Tuning a nanobody against a Sel1 repeat protein

The target was a Sel1 repeat family protein from Pseudomonadota: MLPLDAGKVMKRQLHTFATLLLLTAPAWGDFDDGQAAYERGDYEAAFVEWLPYAEQGDAHAQHNLGVMYERAFGVPQDYLEAMKWYRLAVDQGFSDARASLNAMYFSGKGVPENSPRR

The starting nanobody, numbered sequentially like the target, was: QVQLQESGGGSVQPGGSLTLSCAASGYLESFLFMGWFRQAPGKENEGVAAIDIGNGETTYADSVKGRFTISRDNAKDTVYLRMNSLKPEDTAIYYCASDGDYSDEDPDELYWGQGTQVTVSS

Predicted complex (target, then binder):
């Protein structure tokens, strides 16, 4: 049974995962801090909060880091790094990351310039 | 290494139709992405249509929506671009591209075919 609520857990997660913190390590406080920082435009803080989750395999965090590198949010723009993070999330079946990666291919980001062959 | 071979280009009148084919030398099922791109004289390469190999979702450039349809034939490892209501501005070299075997390749590269010319003129 999923635990409900985690003390100061962000409101929008209360209805879905209220009991989760009793059964799993309460890591989402730092994850939620990343989301709050992102929403207020503090992209460097968002990156710092999400990086450990992405490194541990959290697909949502991996997708978020991909977006940050693609859009230069809190880090210098790096299309290759963005694609690396997206691919990690794609390997876990994260559909939003798959859409992001295919959009990068389609728009030519992170691929060789106008030369069709190399 | 994946090899891609385009075919089906040619010359048509405005309003005409053509179907391009892109045959892949590898297992199509292991790709994430297959797409058609084009380069008109004096212009940069642009995406035309793409298909997500895993789930079949398609993407189109605004300039071709409703006129072009991308599709695939899994048994032949081939992707198609059906082009209807062709306009002079569709004149270009058309290339297919793919991410190839996802697990073994550099994630930052696409593999490209050699291109097939499409010419639309009265």
């Amino acid at each position: 049974m999923l635990p409900l609520d985690a003390g100061k857990v962000m409101k929008r997660q209360l209805h879905t995962f209220a009991t989760l913190l009793l059964l799993t390590a309460p890591a989402w406080g730092d994850f939620d801090d990343g989301q709050a920082a992102y929403e207020r435009g503090d992209y460097e803080a968002a990156f710092v909060e999400w990086l450990p989750y992405a490194e541990q395999g959290d697909a949502h965090a991996q997708h978020n880091l991909g977006v940050m590198y693609e859009r230069a949010f809190g880090v210098p723009q790096d299309y290759l790094e963005a694609m690396k993070w997206y691919r990690l999330a794609v390997d876990q079946g994260f559909s939003d990351a798959r859409a992001s990666l295919n959009a990068m291919y389609f728009s030519g980001k992170g691929v060789p310039e106008n030369s069709p062959r190399r | 290494q994946v090899q891609l071979q385009e075919s089906g280009g040619g010359s048509v009148q405005p309003g005409g139709s053509l179907t391009l084919s892109c045959a892949a030398s590898g297992y199509l099922e292991s790709f994430l992405f297959m797409g058609w791109f084009r380069q008109a004289p004096g212009k940069e390469n642009e995406g035309v249509a793409a298909i997500d190999i895993g789930n079949g979702e398609t993407t189109y450039a605004d300039s071709v929506k409703g006129r072009f349809t991308i599709s695939r034939d899994n048994a032949k490892d081939t992707v198609y671009l059906r082009m209807n209501s062709l306009k002079p501005e569709d004149t270009a070299i058309y290339y297919c591209a793919s991410d190839g075997d996802y697990s073994d390749e550099d994630p930052d590269e696409l593999y490209w075919g050699q291109g097939t010319q499409v010419t639309v003129s009265s």

Every structure and binding outcome described here was computed rather than measured.

The first design combined D52S and L110G, and its predicted binding was far weaker than that of the incumbent, the best design so far. Asp52 in the binder's CDR2 had formed a salt bridge with target Arg98 and a hydrogen bond with Asn102, while Leu110 in CDR3 had packed against target Tyr105 and Val111. Serine lacks the charge and glycine the nonpolar bulk, and the variant found no reliable placement.

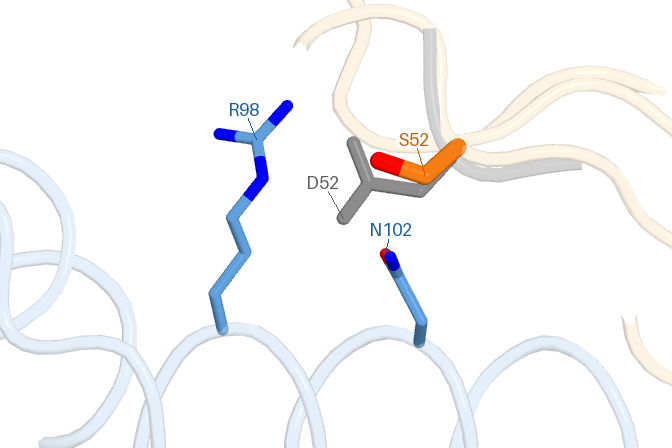
D52S near target Arg98 and Asn102, overlaid on the earlier pose, with the old side chain gray, the new one orange and target residues blue. Dashes in these pictures mark polar contacts in a single prediction; the discussion ignores those that don't recur across predictions.

Introducing P107A and L110P gave looser predicted binding. The binder's Pro107, in CDR3, had rested against target Arg87. Both changes alter backbone freedom, so they may have reshaped the loop as well as removing the leucine, but the modelled complex was too uncertain to tell.

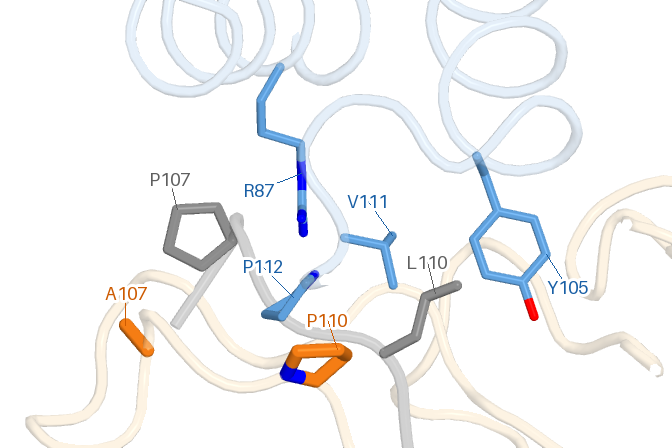
P107A and L110P with target Arg87, Tyr105, Val111 and Pro112.

Following D52Y, N55V and L110F, predicted binding was greatly reduced. Asn55 in CDR2 had only grazed target Arg98. Tyrosine could not reproduce the salt bridge at binder position 52, and phenylalanine may have been too bulky at 110. No dependable pose emerged to separate these possibilities.

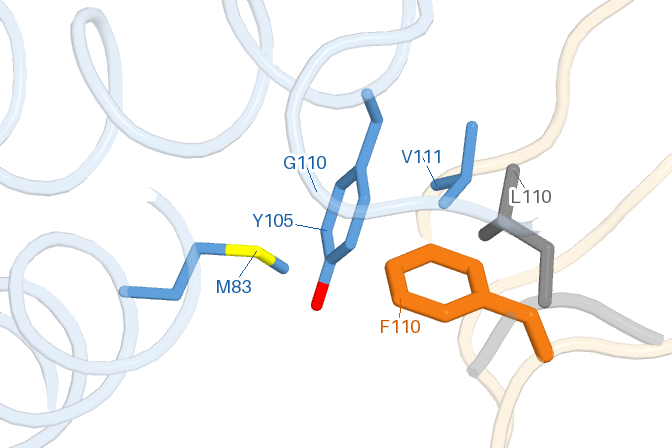
L110F overlaid on the earlier pose, near target Met83, Tyr105 and Val111.

N55P was roughly binding-neutral in the prediction. Proline brushed target Arg98 much as asparagine had, suggesting that this binder position contributed little.

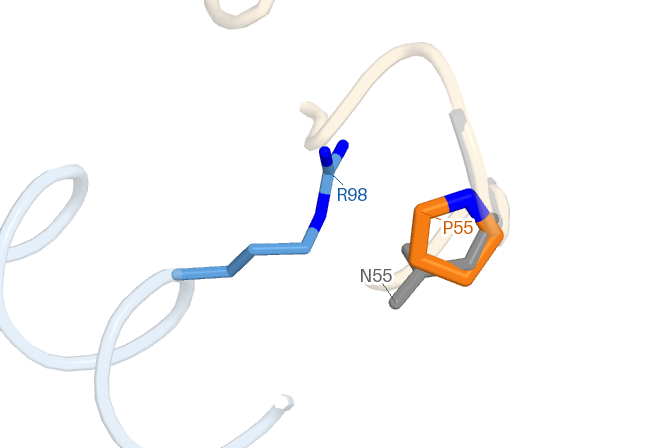
N55P beside target Arg98.

The predicted effect of L32A with N55D was, in a word, neutral. Leu32 in CDR1 had lightly touched target Val90, Arg98 and Asn102, and neither new residue kept a steady contact. Even an acid at binder position 55 failed to engage the nearby arginine.

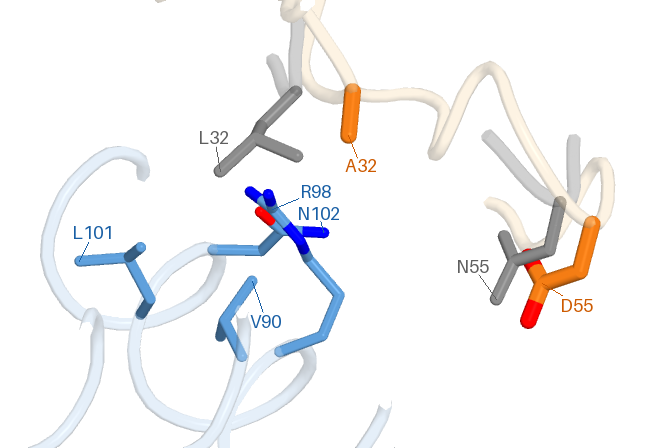
L32A and N55D with target Val90, Arg98, Leu101 and Asn102.

Against the target, the design with F33I, A50L and Y102D was predicted to perform far worse than the incumbent. Phe33 in CDR1 had packed against target Asn102, Tyr105 and Phe106, and Ala50 in CDR2 against Phe106. The binder's Tyr102, in CDR3, had lain against target Arg87 and Asp91, hydrogen bonding to the latter. Lost aromatic surface, crowding or repulsion between acids could each explain why no clear pose remained.

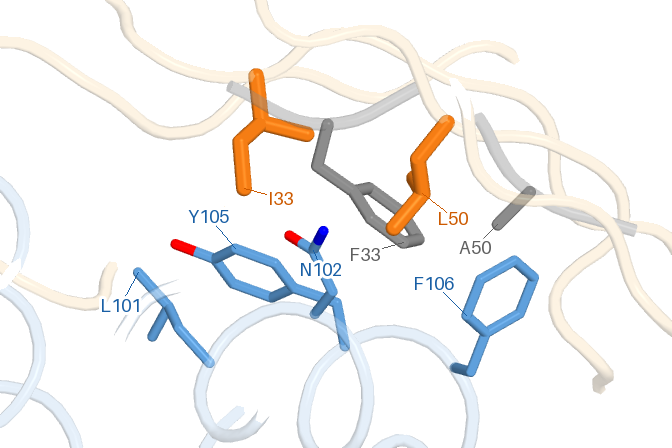
F33I and A50L with target Asn102, Tyr105 and Phe106.

Predicted binding strength for D108G was higher than for the incumbent. Asp108 in CDR3 had pressed against target Leu80, whereas glycine skimmed Leu80, Met83 and the loop from Gly110 to Pro112. The binder's Leu32 also now packed against target Arg98 and Leu101. Removing an acid from a largely nonpolar patch may have let the nanobody settle better. This design became the incumbent.

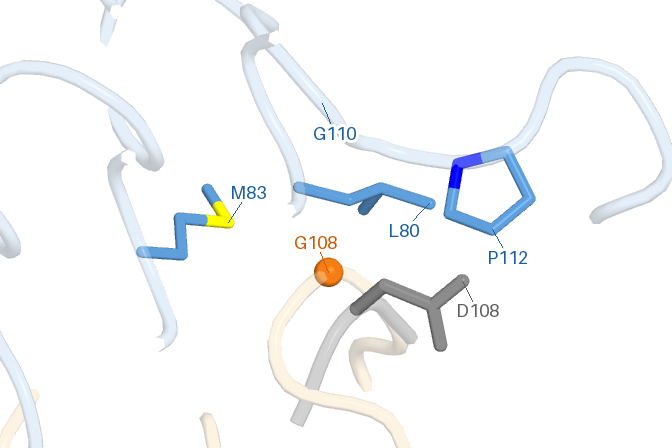
D108G with target Leu80, Met83, Gly110 and Pro112.

Introducing L110G alone gave much looser predicted binding, with no trustworthy pose. This isolated the binder's Leu110, whose packing against target Tyr105 and Val111 appeared to be an anchor. Given the earlier proline and phenylalanine designs, its shape may have mattered as well as its hydrophobicity.

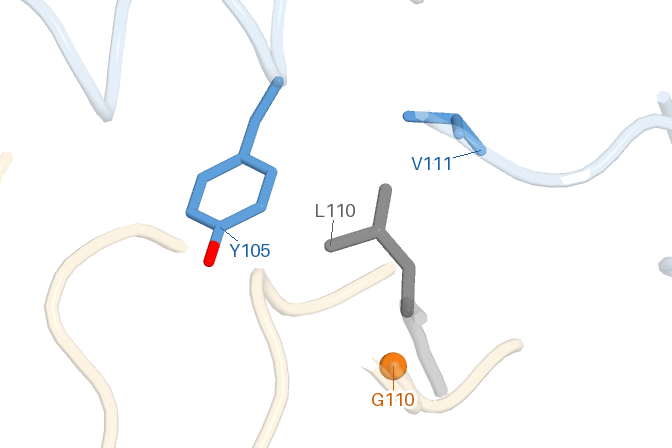
L110G overlaid on the earlier pose, near target Tyr105 and Val111.

Following F33D and Y102T, predicted binding fell sharply and the placement became uncertain. The binder's Tyr102 had by now only brushed target Arg87 and Asp91. Exchanging the ring of Phe33 for a charge beside target Tyr105 and Phe106 was thus the likelier cause, though it was not tested alone.

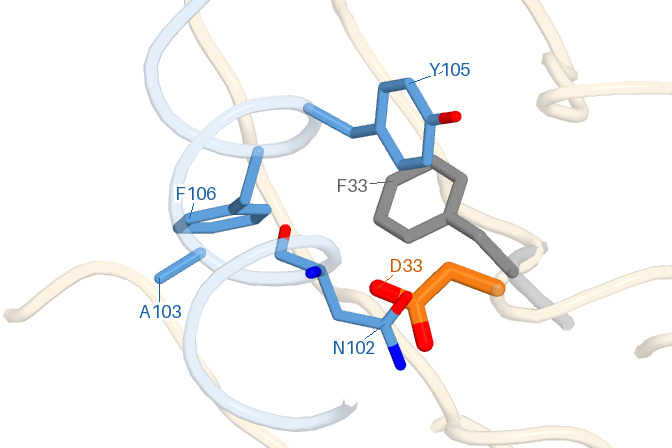
F33D overlaid on the earlier pose, near target Asn102, Tyr105 and Phe106.

T59I with G108K was about neutral for predicted binding. In CDR2, isoleucine kept threonine's packing against target Phe106 and added Asn102, while the binder's Lys108 merely grazed target Tyr105. Position 108 could apparently hold a long side chain, unless the two changes offset each other. The incumbent stayed.

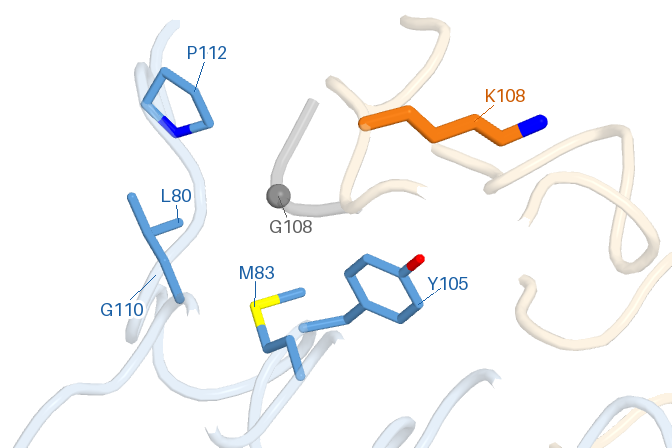
G108K with target Leu80, Met83, Tyr105 and Pro112.

The prediction for L32I, D99I and S103D together was much worse, and no settled complex formed. The binder's Leu32 had packed against target Arg98, Leu101 and Asn102. In CDR3, Asp99 had lain against target Tyr105, and Ser103 had made no steady contact. The changes altered side-chain branching and moved a negative charge along CDR3, but their effects could not be separated.

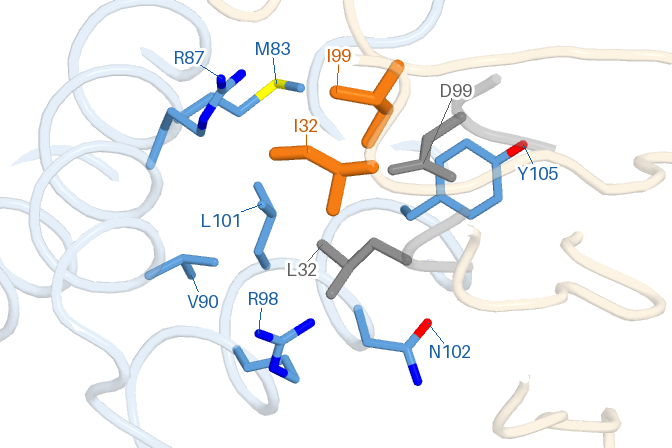
L32I and D99I with target Arg87, Arg98, Leu101, Asn102 and Tyr105.

The design with S30G, I53T and Y102W was predicted to outperform the incumbent. The binder's Trp102 packed against target Arg87, Val90 and Leu101, plausibly because its larger ring reached nonpolar surface that tyrosine had missed. Gly30 in CDR1, like serine, made no steady contact, and Thr53 in CDR2 newly brushed target Arg98. The backbone of binder Leu32 gained a hydrogen bond to target Asn102. All three changes were carried forward.

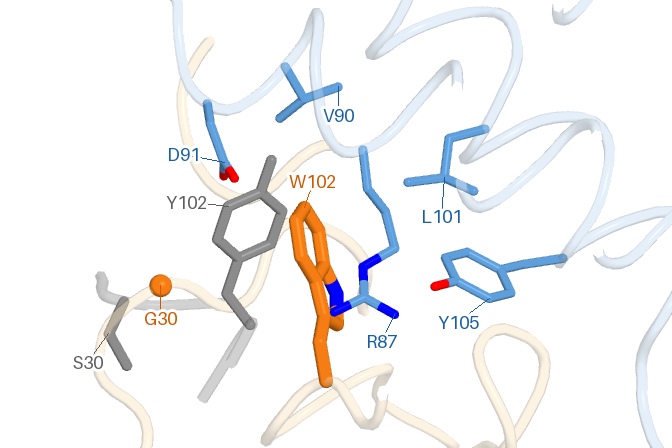
Y102W and S30G with target Arg87, Val90 and Leu101, the old binder overlaid on the new pose.

Predicted binding strength with F33L and G108E was far below the incumbent's, and the pose was unresolved. Leucine kept binder position 33 nonpolar but offered no ring to target Tyr105 and Phe106. Glutamate returned an acid to the neighborhood of target Leu80 and Met83. Either could have been responsible.

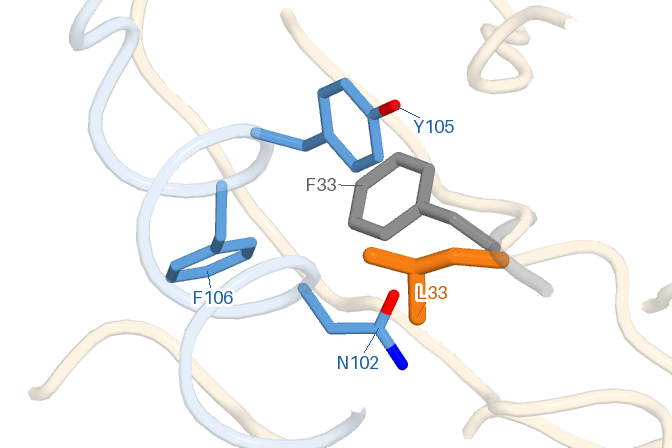
F33L overlaid on the earlier pose, near target Asn102, Tyr105 and Phe106.

Introducing P107R and G108A loosened predicted binding. In the incumbent, Pro107 had packed against target Leu80, Met83 and Lys84, with a backbone hydrogen bond to Tyr105. Arginine held no steady contact, perhaps disfavored by the basic residues nearby. The binder's Ala108 and Glu109 packed against target Met83 and Pro112, respectively, but its Leu110 lost target Val111 and its Leu32 lost the hydrogen bond to Asn102.

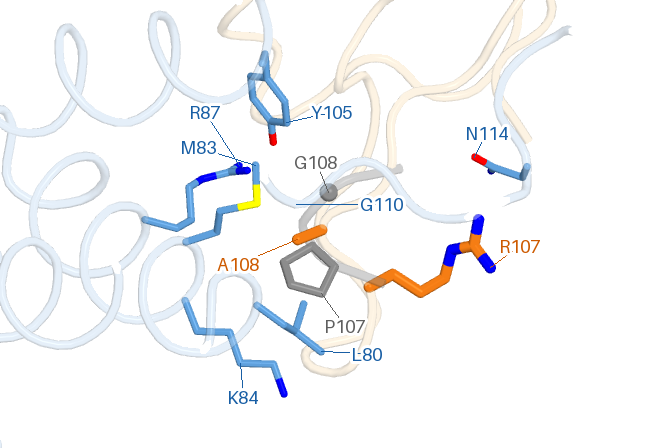
P107R and G108A with target Leu80, Met83, Lys84 and Tyr105.

Following the reversion W102Y, predicted binding was essentially unaltered, and the incumbent kept its tryptophan. Tyrosine retained target Arg87 but not Val90 or Leu101, while the binder's Asp99 gained a salt bridge with Arg87. That bridge may have compensated, but tryptophan alone evidently did not explain the earlier gain.

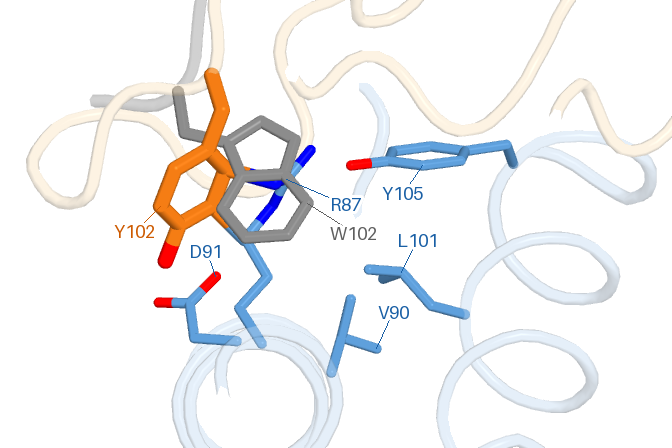
W102Y with target Arg87, Val90 and Leu101.

L32I with D104Q was a gain for predicted binding. The binder's Ile32 kept leucine's packing against target Val90 and Arg98 and the backbone hydrogen bond to Asn102, and added packing against Leu101 and Asn102. In CDR3, Asp104 had formed a salt bridge with target Arg87, whereas glutamine only grazed Lys84. Arg87 instead paired with the binder's Asp99 and hydrogen bonded to its Gly30 backbone, so removing one acid may have freed the arginine for better partners. This design became the incumbent, which also suggested that L32I had not by itself caused the earlier loss with D99I and S103D.

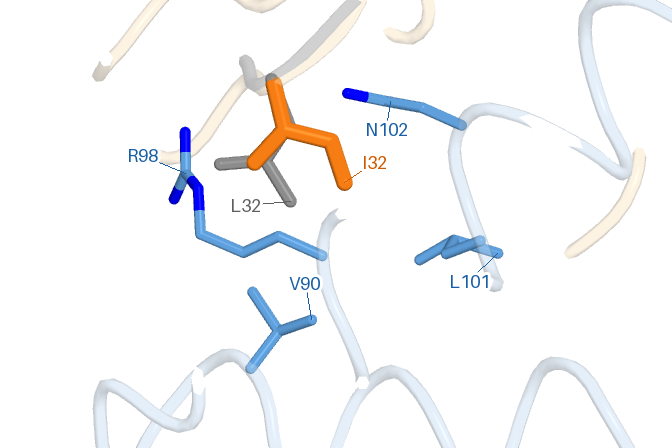
L32I with target Val90, Arg98, Leu101 and Asn102.

For G30W with D99F, the predicted verdict was far worse, with no credible pose. Both binder positions had held target Arg87, and Asp99 had also packed against Tyr105. Phenylalanine could not form the salt bridge, and two large rings may have crowded the site.

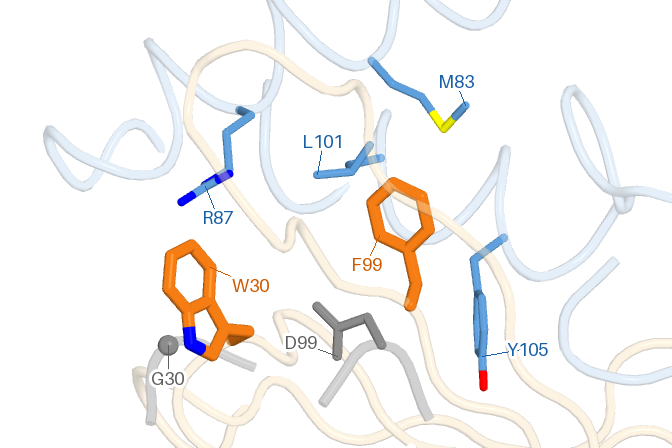
G30W and D99F with target Met83, Arg87, Leu101 and Tyr105.

The design with W102V and P107Y was predicted to perform worse than the incumbent. The binder's Trp102 had by then packed against target Met83 and Arg87, but the shorter valine made no steady contact. Its Tyr107 lay against target Lys84 and Arg87, giving up proline's contacts with Leu80, Met83 and Tyr105.

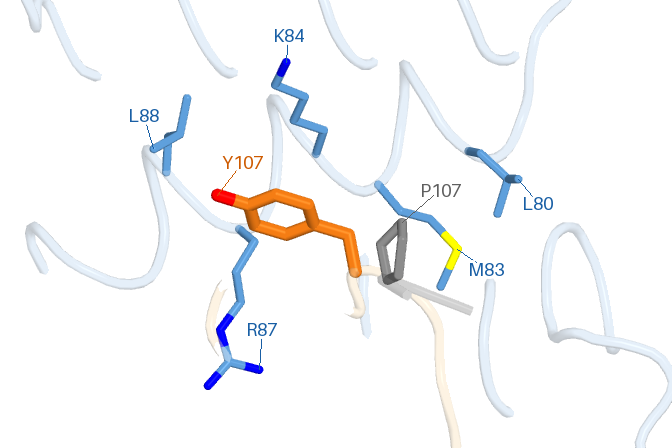
P107Y with target Leu80, Met83, Lys84 and Arg87.

The best design overall carried S30G, L32I, I53T, Y102W, D104Q and D108G. It had a confidently modelled interface and was predicted to bind far better than the starting nanobody.

Its sequence was: QVQLQESGGGSVQPGGSLTLSCAASGYLEGFIFMGWFRQAPGKENEGVAAIDTGNGETTYADSVKGRFTISRDNAKDTVYLRMNSLKPEDTAIYYCASDGDWSQEDPGELYWGQGTQVTVSS

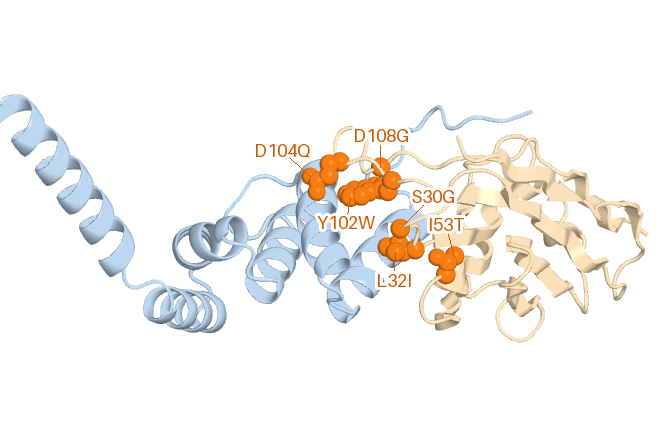
The final complex, with the target pale blue, the binder pale orange and the changed side chains as orange spheres.

The predictions favored a binder that covered the target's nonpolar helical surface and paired acids with its arginines. Leu110, against target Tyr105 and Val111, was the best-established anchor. Grouped changes also supported an aromatic ring at binder position 33 for target Tyr105 and Phe106, Asp52 for Arg98 and Asn102, Asp99 for Arg87, and a compact Pro107 for Leu80 and Met83. Binder position 32 suited a branched aliphatic residue, 102 either tyrosine or tryptophan, and 30 and 108 glycine, while 55 was tolerant. In the framework, Phe37 met target Phe106, and Gln39 and Trp112 held the target's tail from Ser115 to Arg117, though these were never varied. The predictions argued against removing the leucine anchor or placing an acid at binder position 108 and, less directly, against losing the aromatic rings or putting bulky nonpolar residues in place of Asp52 and Asp99.